Editing a minibinder against L-2,4-diaminobutyric acid acetyltransferase

The target is L-2,4-diaminobutyric acid acetyltransferase from Rhodospirillales.

Target sequence: MFDLVRDTGSLDVNSPYAYLMMGHWFADSSVVAERDGDIVGFIVGFVPPRQPDTVFVWQVGVAPSEKGRGLGKKMIDALLDLPGPQGRRPRYLEATVTPSNTASEMLFRGTAKRHEASIRISELFPGDWFPVSQGGGDAHEPERLFRIGPLASAS

Starting binder: DDLRIYELRPYDPDDPDNPRVKPAPDPASSPDVLFAFIVATPRGVHLVTALRDGSIRSRRLSEEERALYLN

Here is the predicted structure of the unmutated complex.
Amino acid sequence: MFDLVRDTGSLDVNSPYAYLMMGHWFADSSVVAERDGDIVGFIVGFVPPRQPDTVFVWQVGVAPSEKGRGLGKKMIDALLDLPGPQGRRPRYLEATVTPSNTASEMLFRGTAKRHEASIRISELFPGDWFPVSQGGGDAHEPERLFRIGPLASAS
Amino acid sequence: DDLRIYELRPYDPDDPDNPRVKPAPDPASSPDVLFAFIVATPRGVHLVTALRDGSIRSRRLSEEERALYLN
């Protein structure tokens, strides 16, 4: 726990309000998965205001019972079927992936392959932009931007 | 295999078929919980808890619980 950073009002991802606001405003670019009457997964995404042909995946949640069953790729494909603000399917899918997050990397690389789309990877948020814990704990990994597209038939 | 994937719908007070979506009334005090929310599908109303490790839990609300949270 980042005692000093937490007490100074850092913008941490622990804010329930941030997730509520994302769900309230960006539900049209988000999905939920239900199996046998239980919620087993979700994706929260948004369409960047300056990139209306792009859906950015912010959060993916998967129930432990679904591990290894391909739920992530099914949810992404369902997300890509949703029309964006221009009434069209997105041309690009984006997400940030840390280097150690192999499962997410495989998910997005697999998505690019299934859609026969190009993938570009760049560093979006260098690790030194993230707050550092007092006491010299592990530095936050950089966030790499995965940009996948163009996707087939965005019209 | 009974898997269904739905587009989320935000709460709309002007839509009589849209149940209210609101935060869980007992925010988890566990350090493992990132956030929790209530979502409705055609099969029921659920409390979903997202954990920091990327996993989720869900629980269907009883009729009494739905009355407390969706009014």

All structures and binding outcomes here are computed predictions, and none has been measured in an experiment.

Q: What comes of changing the binder's phenylalanine 35 to valine and threonine 41 to lysine, both in strand 3?

A: The modelled interface deteriorates. In the starting design, Phe35 rests against the target's Tyr19 and Phe42, and Thr41 hydrogen-bonds to its Glu34. Valine offers less surface and lysine is much longer than threonine, but the variant cannot be placed reliably, so the cause is unclear.

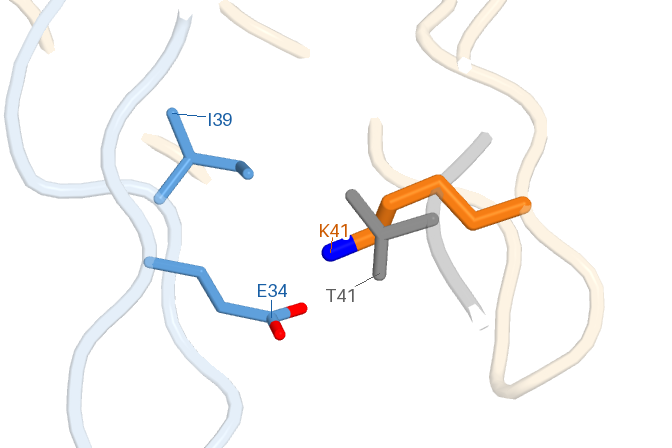
Threonine 41 to lysine near target Glu34 and Ile39, overlaid on the earlier pose, with the old side chain gray, the new orange and the target blue. Only one of the repeated predictions is pictured each time, with dashes for its possible hydrogen bonds; some don't hold up in repeat predictions, and the text doesn't count them.

Q: How about leucine 3 to alanine in strand 1, with phenylalanine 35 to tryptophan?

A: This pair is predicted to diminish binding. Leu3 lies against the target's Arg35 and Leu71, which alanine would struggle to reach, while tryptophan needs extra room. The variant's position is too uncertain to test either explanation.

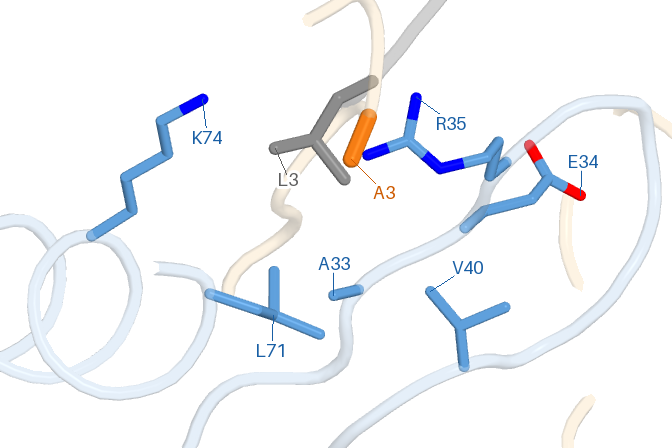
Leucine 3 to alanine, near target Arg35 and Leu71.

Q: What if proline 10 goes to valine, phenylalanine 35 to methionine, serine 58 to valine and arginine 60 to tyrosine?

A: The variant is less likely to bind, by the model. Originally, loop residue Pro10 touches target Ala27, while in strand 5 Arg60 grazes target Gly37 and Ser58 hydrogen-bonds to the backbone of target Ile39. Valine lacks the hydroxyl for that bond, though no dependable pose emerges to confirm this matters.

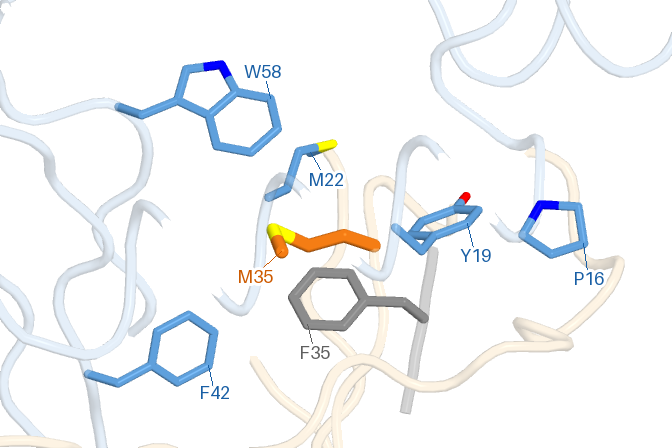
Phenylalanine 35 to methionine, near target Tyr19 and Phe42.

Q: What does aspartate 26 to proline do in a binder loop?

A: It is expected to enhance affinity, and this design becomes the running best. Neither residue makes lasting contact with the target, so contacts do not explain the gain. Proline restricts the backbone and may steady the loop.

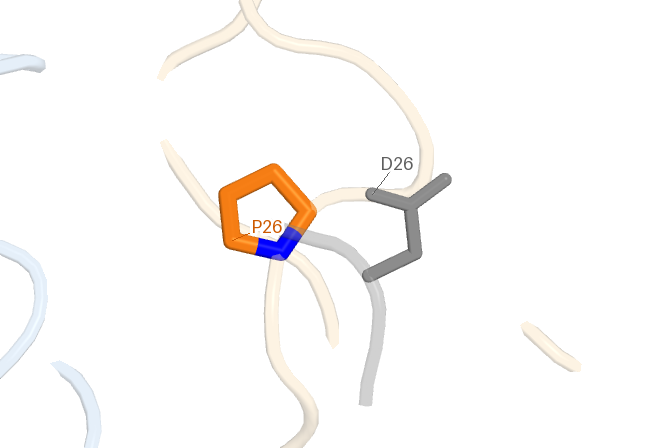
Aspartate 26 to proline, with the old binder overlaid on the new pose and no target residue close enough to draw.

Q: And aspartate 1 to tyrosine at the binder's tip, with histidine 46 to isoleucine in strand 4?

A: The modelled interface deteriorates sharply. Asp1 forms a salt bridge with target Arg35, which uncharged tyrosine cannot keep, and His46 leans on target Ile39. The variant has no trustworthy placement, and either edit could be responsible.

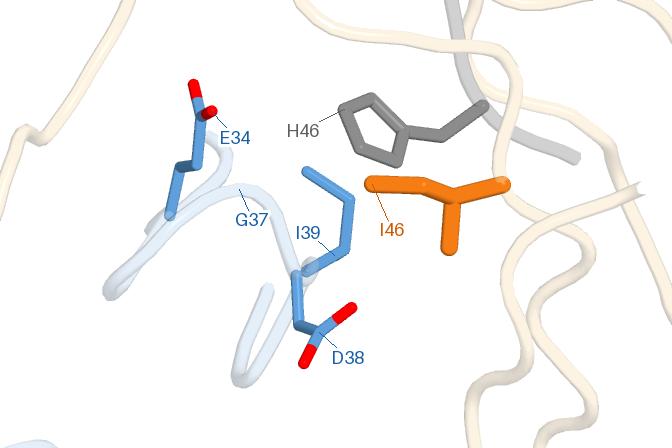
Histidine 46 to isoleucine, near target Glu34 and Ile39.

Q: How does the binder take tyrosine 6 to leucine, valine 21 to leucine, proline 23 to phenylalanine and isoleucine 56 to phenylalanine?

A: The set is predicted to boost binding, and all four edits enter the running best. In strand 2, Pro23 touches the target's Leu20 and Gly23, whereas Phe23 also reaches Tyr19, Val44 and Trp58, a greasy patch well suited to an aromatic ring. In strand 5, Phe56 covers the target's Val40 to Phe42 and Gly61 to Ala63, much as isoleucine does, but loses the Ile39 contact and a backbone bond to Val62.

Leu6 keeps its backbone bond to target Val32 while giving up tyrosine's hydrogen bond to Glu34, and Leu21 sits more loosely against target Ala27. The wider reach of Phe23 is a plausible contributor, but no edit is tested alone.

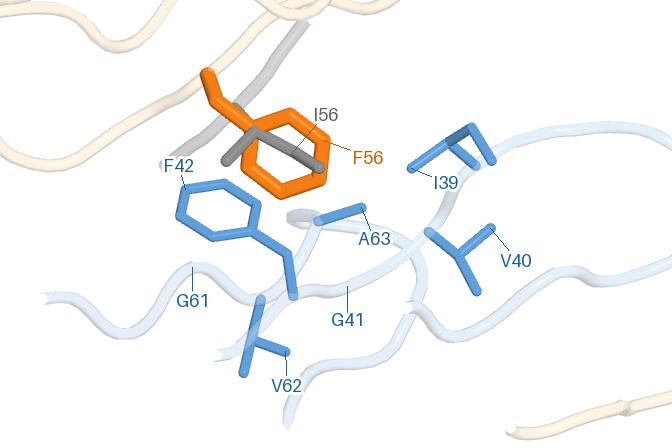
Isoleucine 56 to phenylalanine, beside target Val40 to Phe42 and Gly61 to Ala63.

Q: What follows from leucine 6 to phenylalanine, arginine 9 to glutamine, leucine 34 to arginine and histidine 46 to tyrosine?

A: These edits are expected to hurt badly. Phe6 keeps the backbone bond to target Val32 but no longer nestles against it. In strand 3, charged Arg34 only brushes target Tyr19, where leucine sits snugly. Gln9 just reaches target Ala27, and Tyr46 trades a hydrogen bond to target Gly37 for one to Glu34. Lost hydrophobic contact may outweigh these additions.

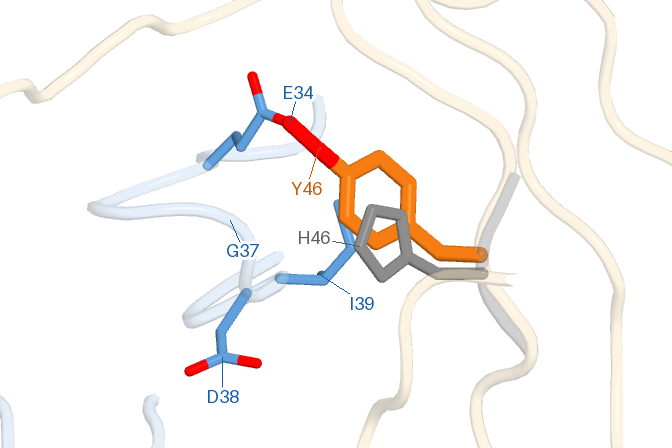
Histidine 46 to tyrosine, near target Glu34, Gly37, Asp38 and Ile39.

Q: What about glutamate 7 to proline in strand 1 and phenylalanine 37 to methionine in strand 3?

A: Binding becomes less likely, by the model. Position 7 still meets target Leu82, and position 37 still meets target Phe42 and Val44, so their own contacts explain little. Proline often fits strands poorly and could disturb the one that pairs with the target.

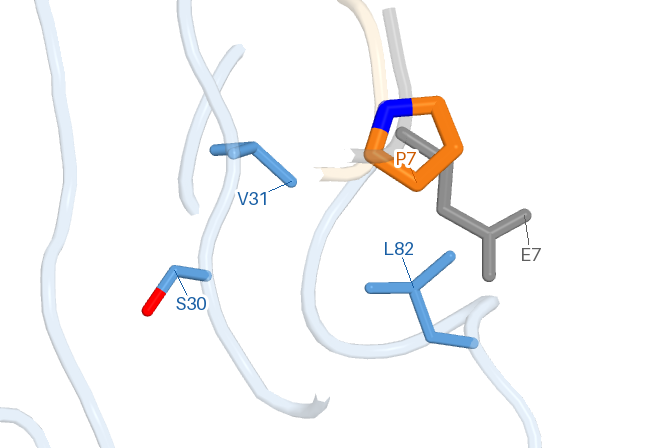
Glutamate 7 to proline, near target Ser30, Val31 and Leu82.

Q: Suppose leucine 21 goes to alanine and leucine 34 to tyrosine?

A: This step is expected to reduce affinity. Ala21 loses leucine's light touch on the target's Ala27, Ser30 and Val44, and Tyr34 meets its Gln59 instead of Tyr19. The binder's Phe23 also parts from target Trp58, suggesting a looser fit over the hydrophobic patch.

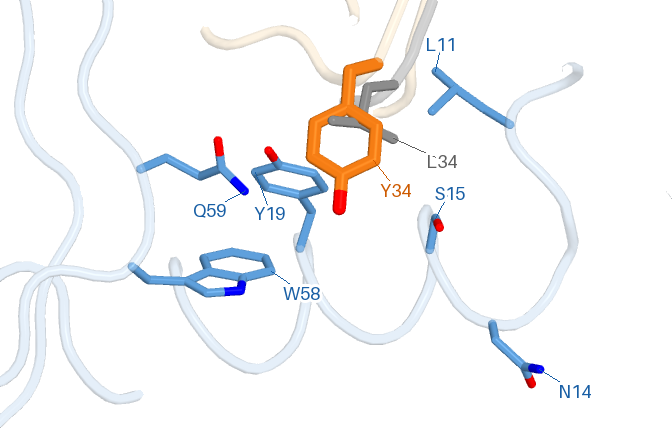
Leucine 34 to tyrosine, near target Tyr19 and Gln59.

Q: What happens with leucine 6 to tyrosine, glutamate 7 to proline, leucine 34 to alanine and phenylalanine 56 to valine?

A: Predicted binding diminishes. Tyr6 recovers its hydrogen bond to target Glu34, and Pro7 stays against target Leu82. Ala34 swaps side-chain contact with target Tyr19 for a backbone hydrogen bond, while Val56 regains the backbone bond to target Val62 but lets go of Val40 and Gly41. The added bonds may not repay the lost surface.

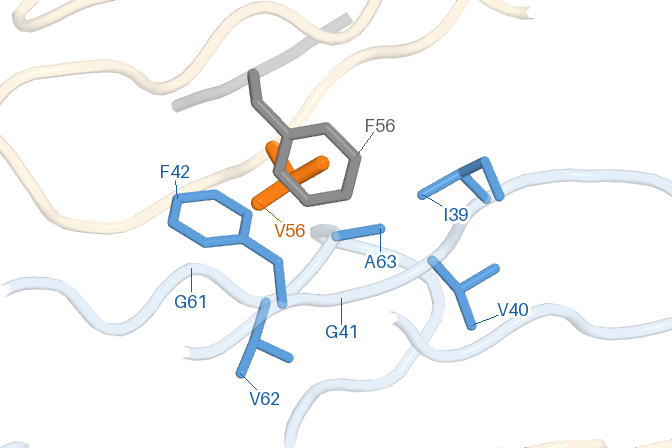
Phenylalanine 56 to valine, near target Val40, Gly41 and Val62.

Q: How does phenylalanine 35 to tryptophan fare by itself?

A: It is expected to hurt. Phe35 sits among the target's Tyr19, Phe42 and Gln59, and tryptophan exchanges Phe42 for Trp58. The larger ring seems to fit this aromatic site less well.

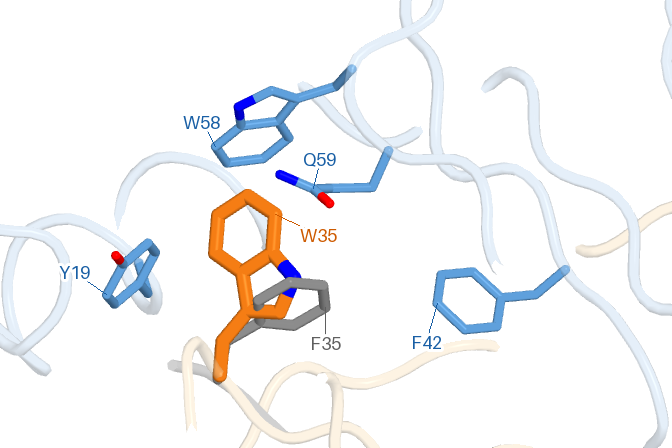
Phenylalanine 35 to tryptophan, among target Tyr19, Phe42, Trp58 and Gln59.

Q: What is the effect of lysine 22 to leucine in strand 2, with proline 31 to alanine in a loop?

A: The modelled interface deteriorates. Neither position holds onto the target before or after, so any effect is probably indirect. The binder's Phe23 again loses target Trp58, although contacts with target Ile39 and Glu34 appear elsewhere.

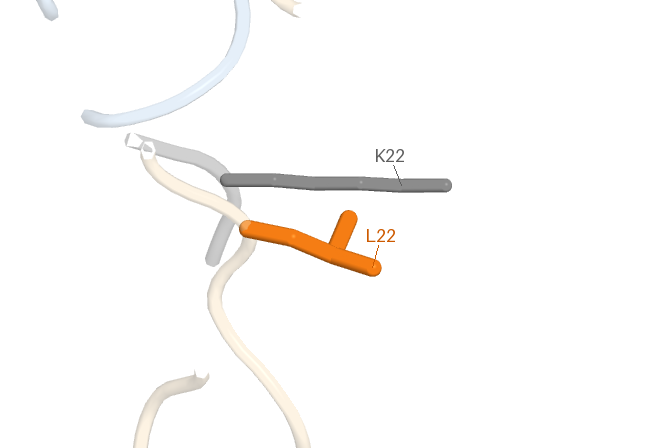
Lysine 22 to leucine, with no target residue near enough to show.

Q: And phenylalanine 35 to glycine?

A: The edit is predicted to diminish binding. Without a side chain, position 35 only skims the target's Pro16 and Tyr19 and leaves Phe42 and Gln59. Flexible glycine may also loosen the strand. With both larger and smaller replacements losing, phenylalanine looks well matched here.

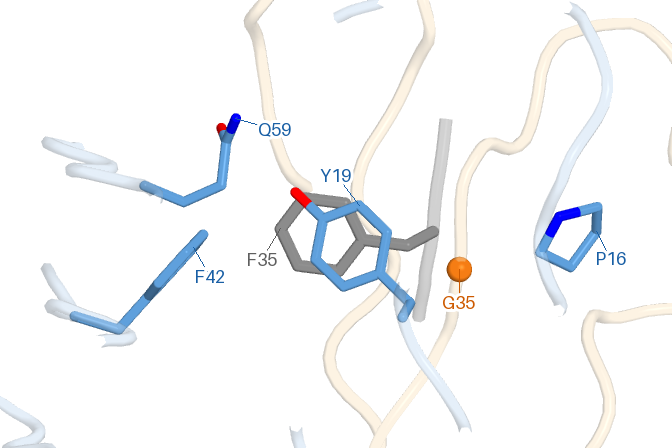
Phenylalanine 35 to glycine, near target Pro16, Tyr19, Phe42 and Gln59.

Q: Where do glutamate 7 to methionine and leucine 34 to aspartate lead?

A: The design is far less likely to bind, by the model. Met7 retains the contact with target Leu82, but Asp34 hardly reaches target Tyr19. A short, charged side chain is a poor stand-in for leucine beside a ring, making it the likelier cause, though the edits are not separated.

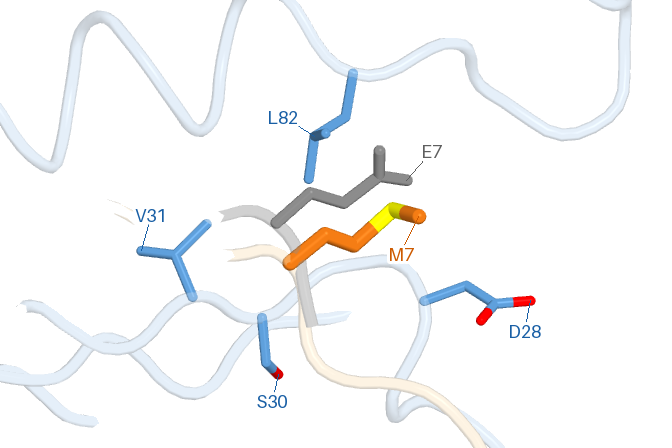
Glutamate 7 to methionine, near target Asp28 and Leu82.

Q: What if alanine 28 goes to serine in a loop, alongside phenylalanine 37 to methionine?

A: The modelled interface improves, and both edits join the running best. Position 28 stays clear of the target, while flexible, hydrophobic Met37 keeps phenylalanine's partners, target Phe42 and Val44. These contacts leave the gain unexplained. The same methionine lost when paired with Pro7, which casts suspicion on that proline without proving methionine helps.

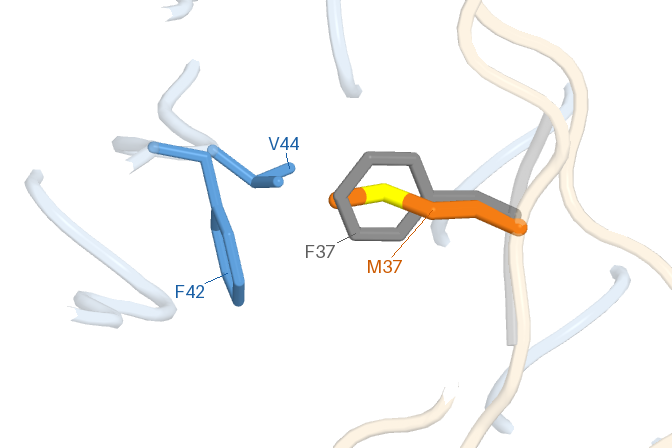
Phenylalanine 37 to methionine, beside target Phe42 and Val44.

Q: How about arginine 4 to threonine, isoleucine 5 to tyrosine, leucine 8 to arginine and phenylalanine 56 to tyrosine?

A: This step is expected to reduce affinity greatly. Thr4 loses the backbone bond to target Glu34. Ile5 fits among the target's Val31, Ala33, Lys74, Met75 and Ala78, but bulkier Tyr5 keeps only Val31. Arg8 abandons leucine's backbone bond to target Ser30 and its hold on Val31 and Val32. Tyr56 adds hydrogen bonds to the target backbone, apparently too little to offset strand 1 peeling away.

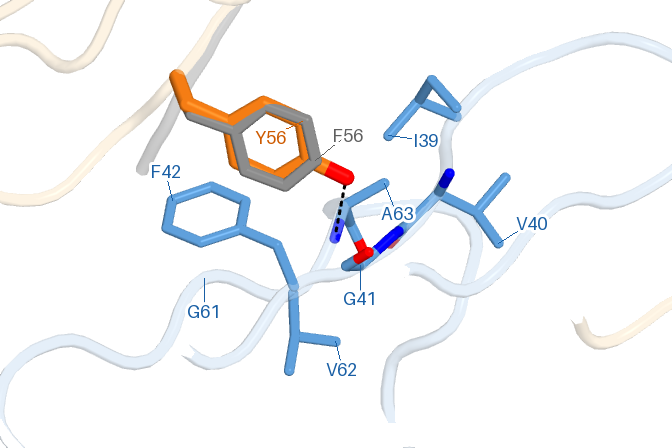
Phenylalanine 56 to tyrosine, near target Val40, Gly41 and Ala63.

Q: What does arginine 52 to leucine do in a binder loop?

A: Predicted binding is essentially unchanged, and the edit is not kept. Either side chain merely grazes target Asn14, so this peripheral position seems to matter little.

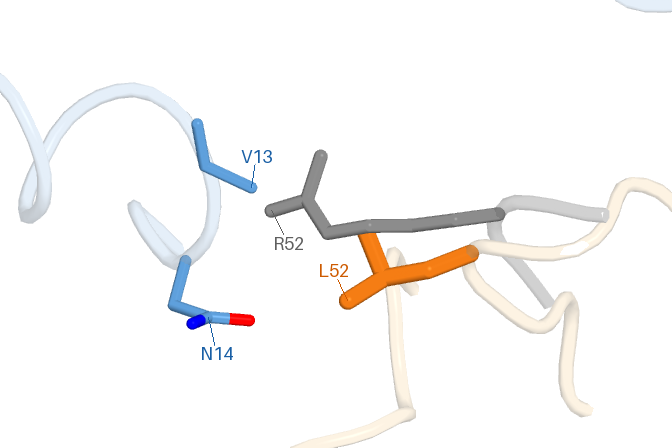
Arginine 52 to leucine, near target Val13 and Asn14.

Q: What comes of arginine 20 to tryptophan in strand 2 and alanine 36 to arginine in strand 3?

A: The pair is expected to help, and both edits are kept. Neither position engages the target before or after, though the binder's Pro10 gains contact with target Ala27. An effect on the binder's own fold is possible, but the contacts do not settle it.

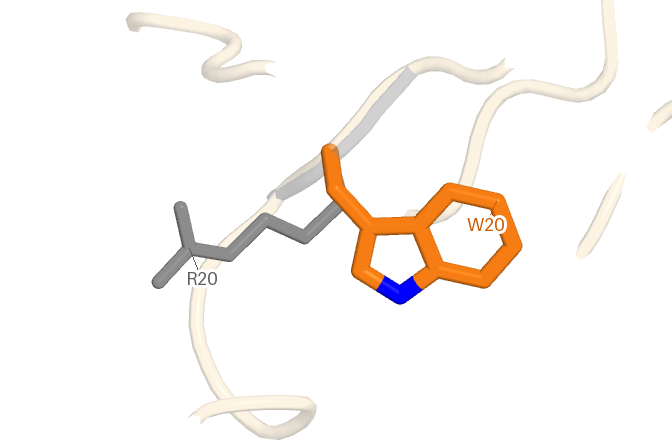
Arginine 20 to tryptophan, with no target residue within drawing range.

That design is the overall best, with a confidently modelled interface and a far better predicted chance of binding than the start.

Final binder: DDLRILELRPYDPDDPDNPWLKFAPPPSSSPDVLFRMIVATPRGVHLVTALRDGSFRSRRLSEEERALYLN

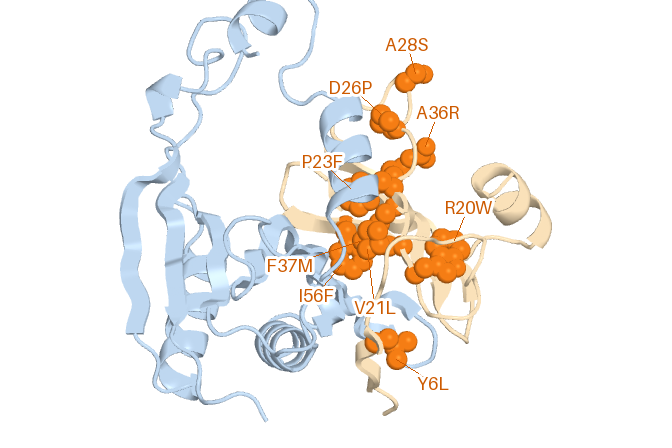
The whole final complex, with the target pale blue, the binder pale orange and side chains that differ from the start as orange spheres.

For this target, the predictions favor a binder strand whose backbone at positions 4, 6 and 8 pairs with the target's Glu34, Val32 and Ser30. Aliphatic Leu3, Ile5 and Leu8 accompany that pairing, and acidic Asp1 meets target Arg35. They also favor hydrophobic cover for the patch around target Tyr19, Phe42, Val44 and Trp58, supplied by the binder's Phe23, Leu34, Phe35 and Met37, with Phe56 lying across target Gly41 and Gly61. Away from the main contacts, proline suits position 26.

The clearest thing to avoid is replacing Phe35, since tryptophan and glycine each lower predicted binding alone. Combined edits also warn, less directly, against charge at positions 8 and 34, a bulky ring at 5, proline at 7, and trading hydrophobic contact for extra hydrogen bonds.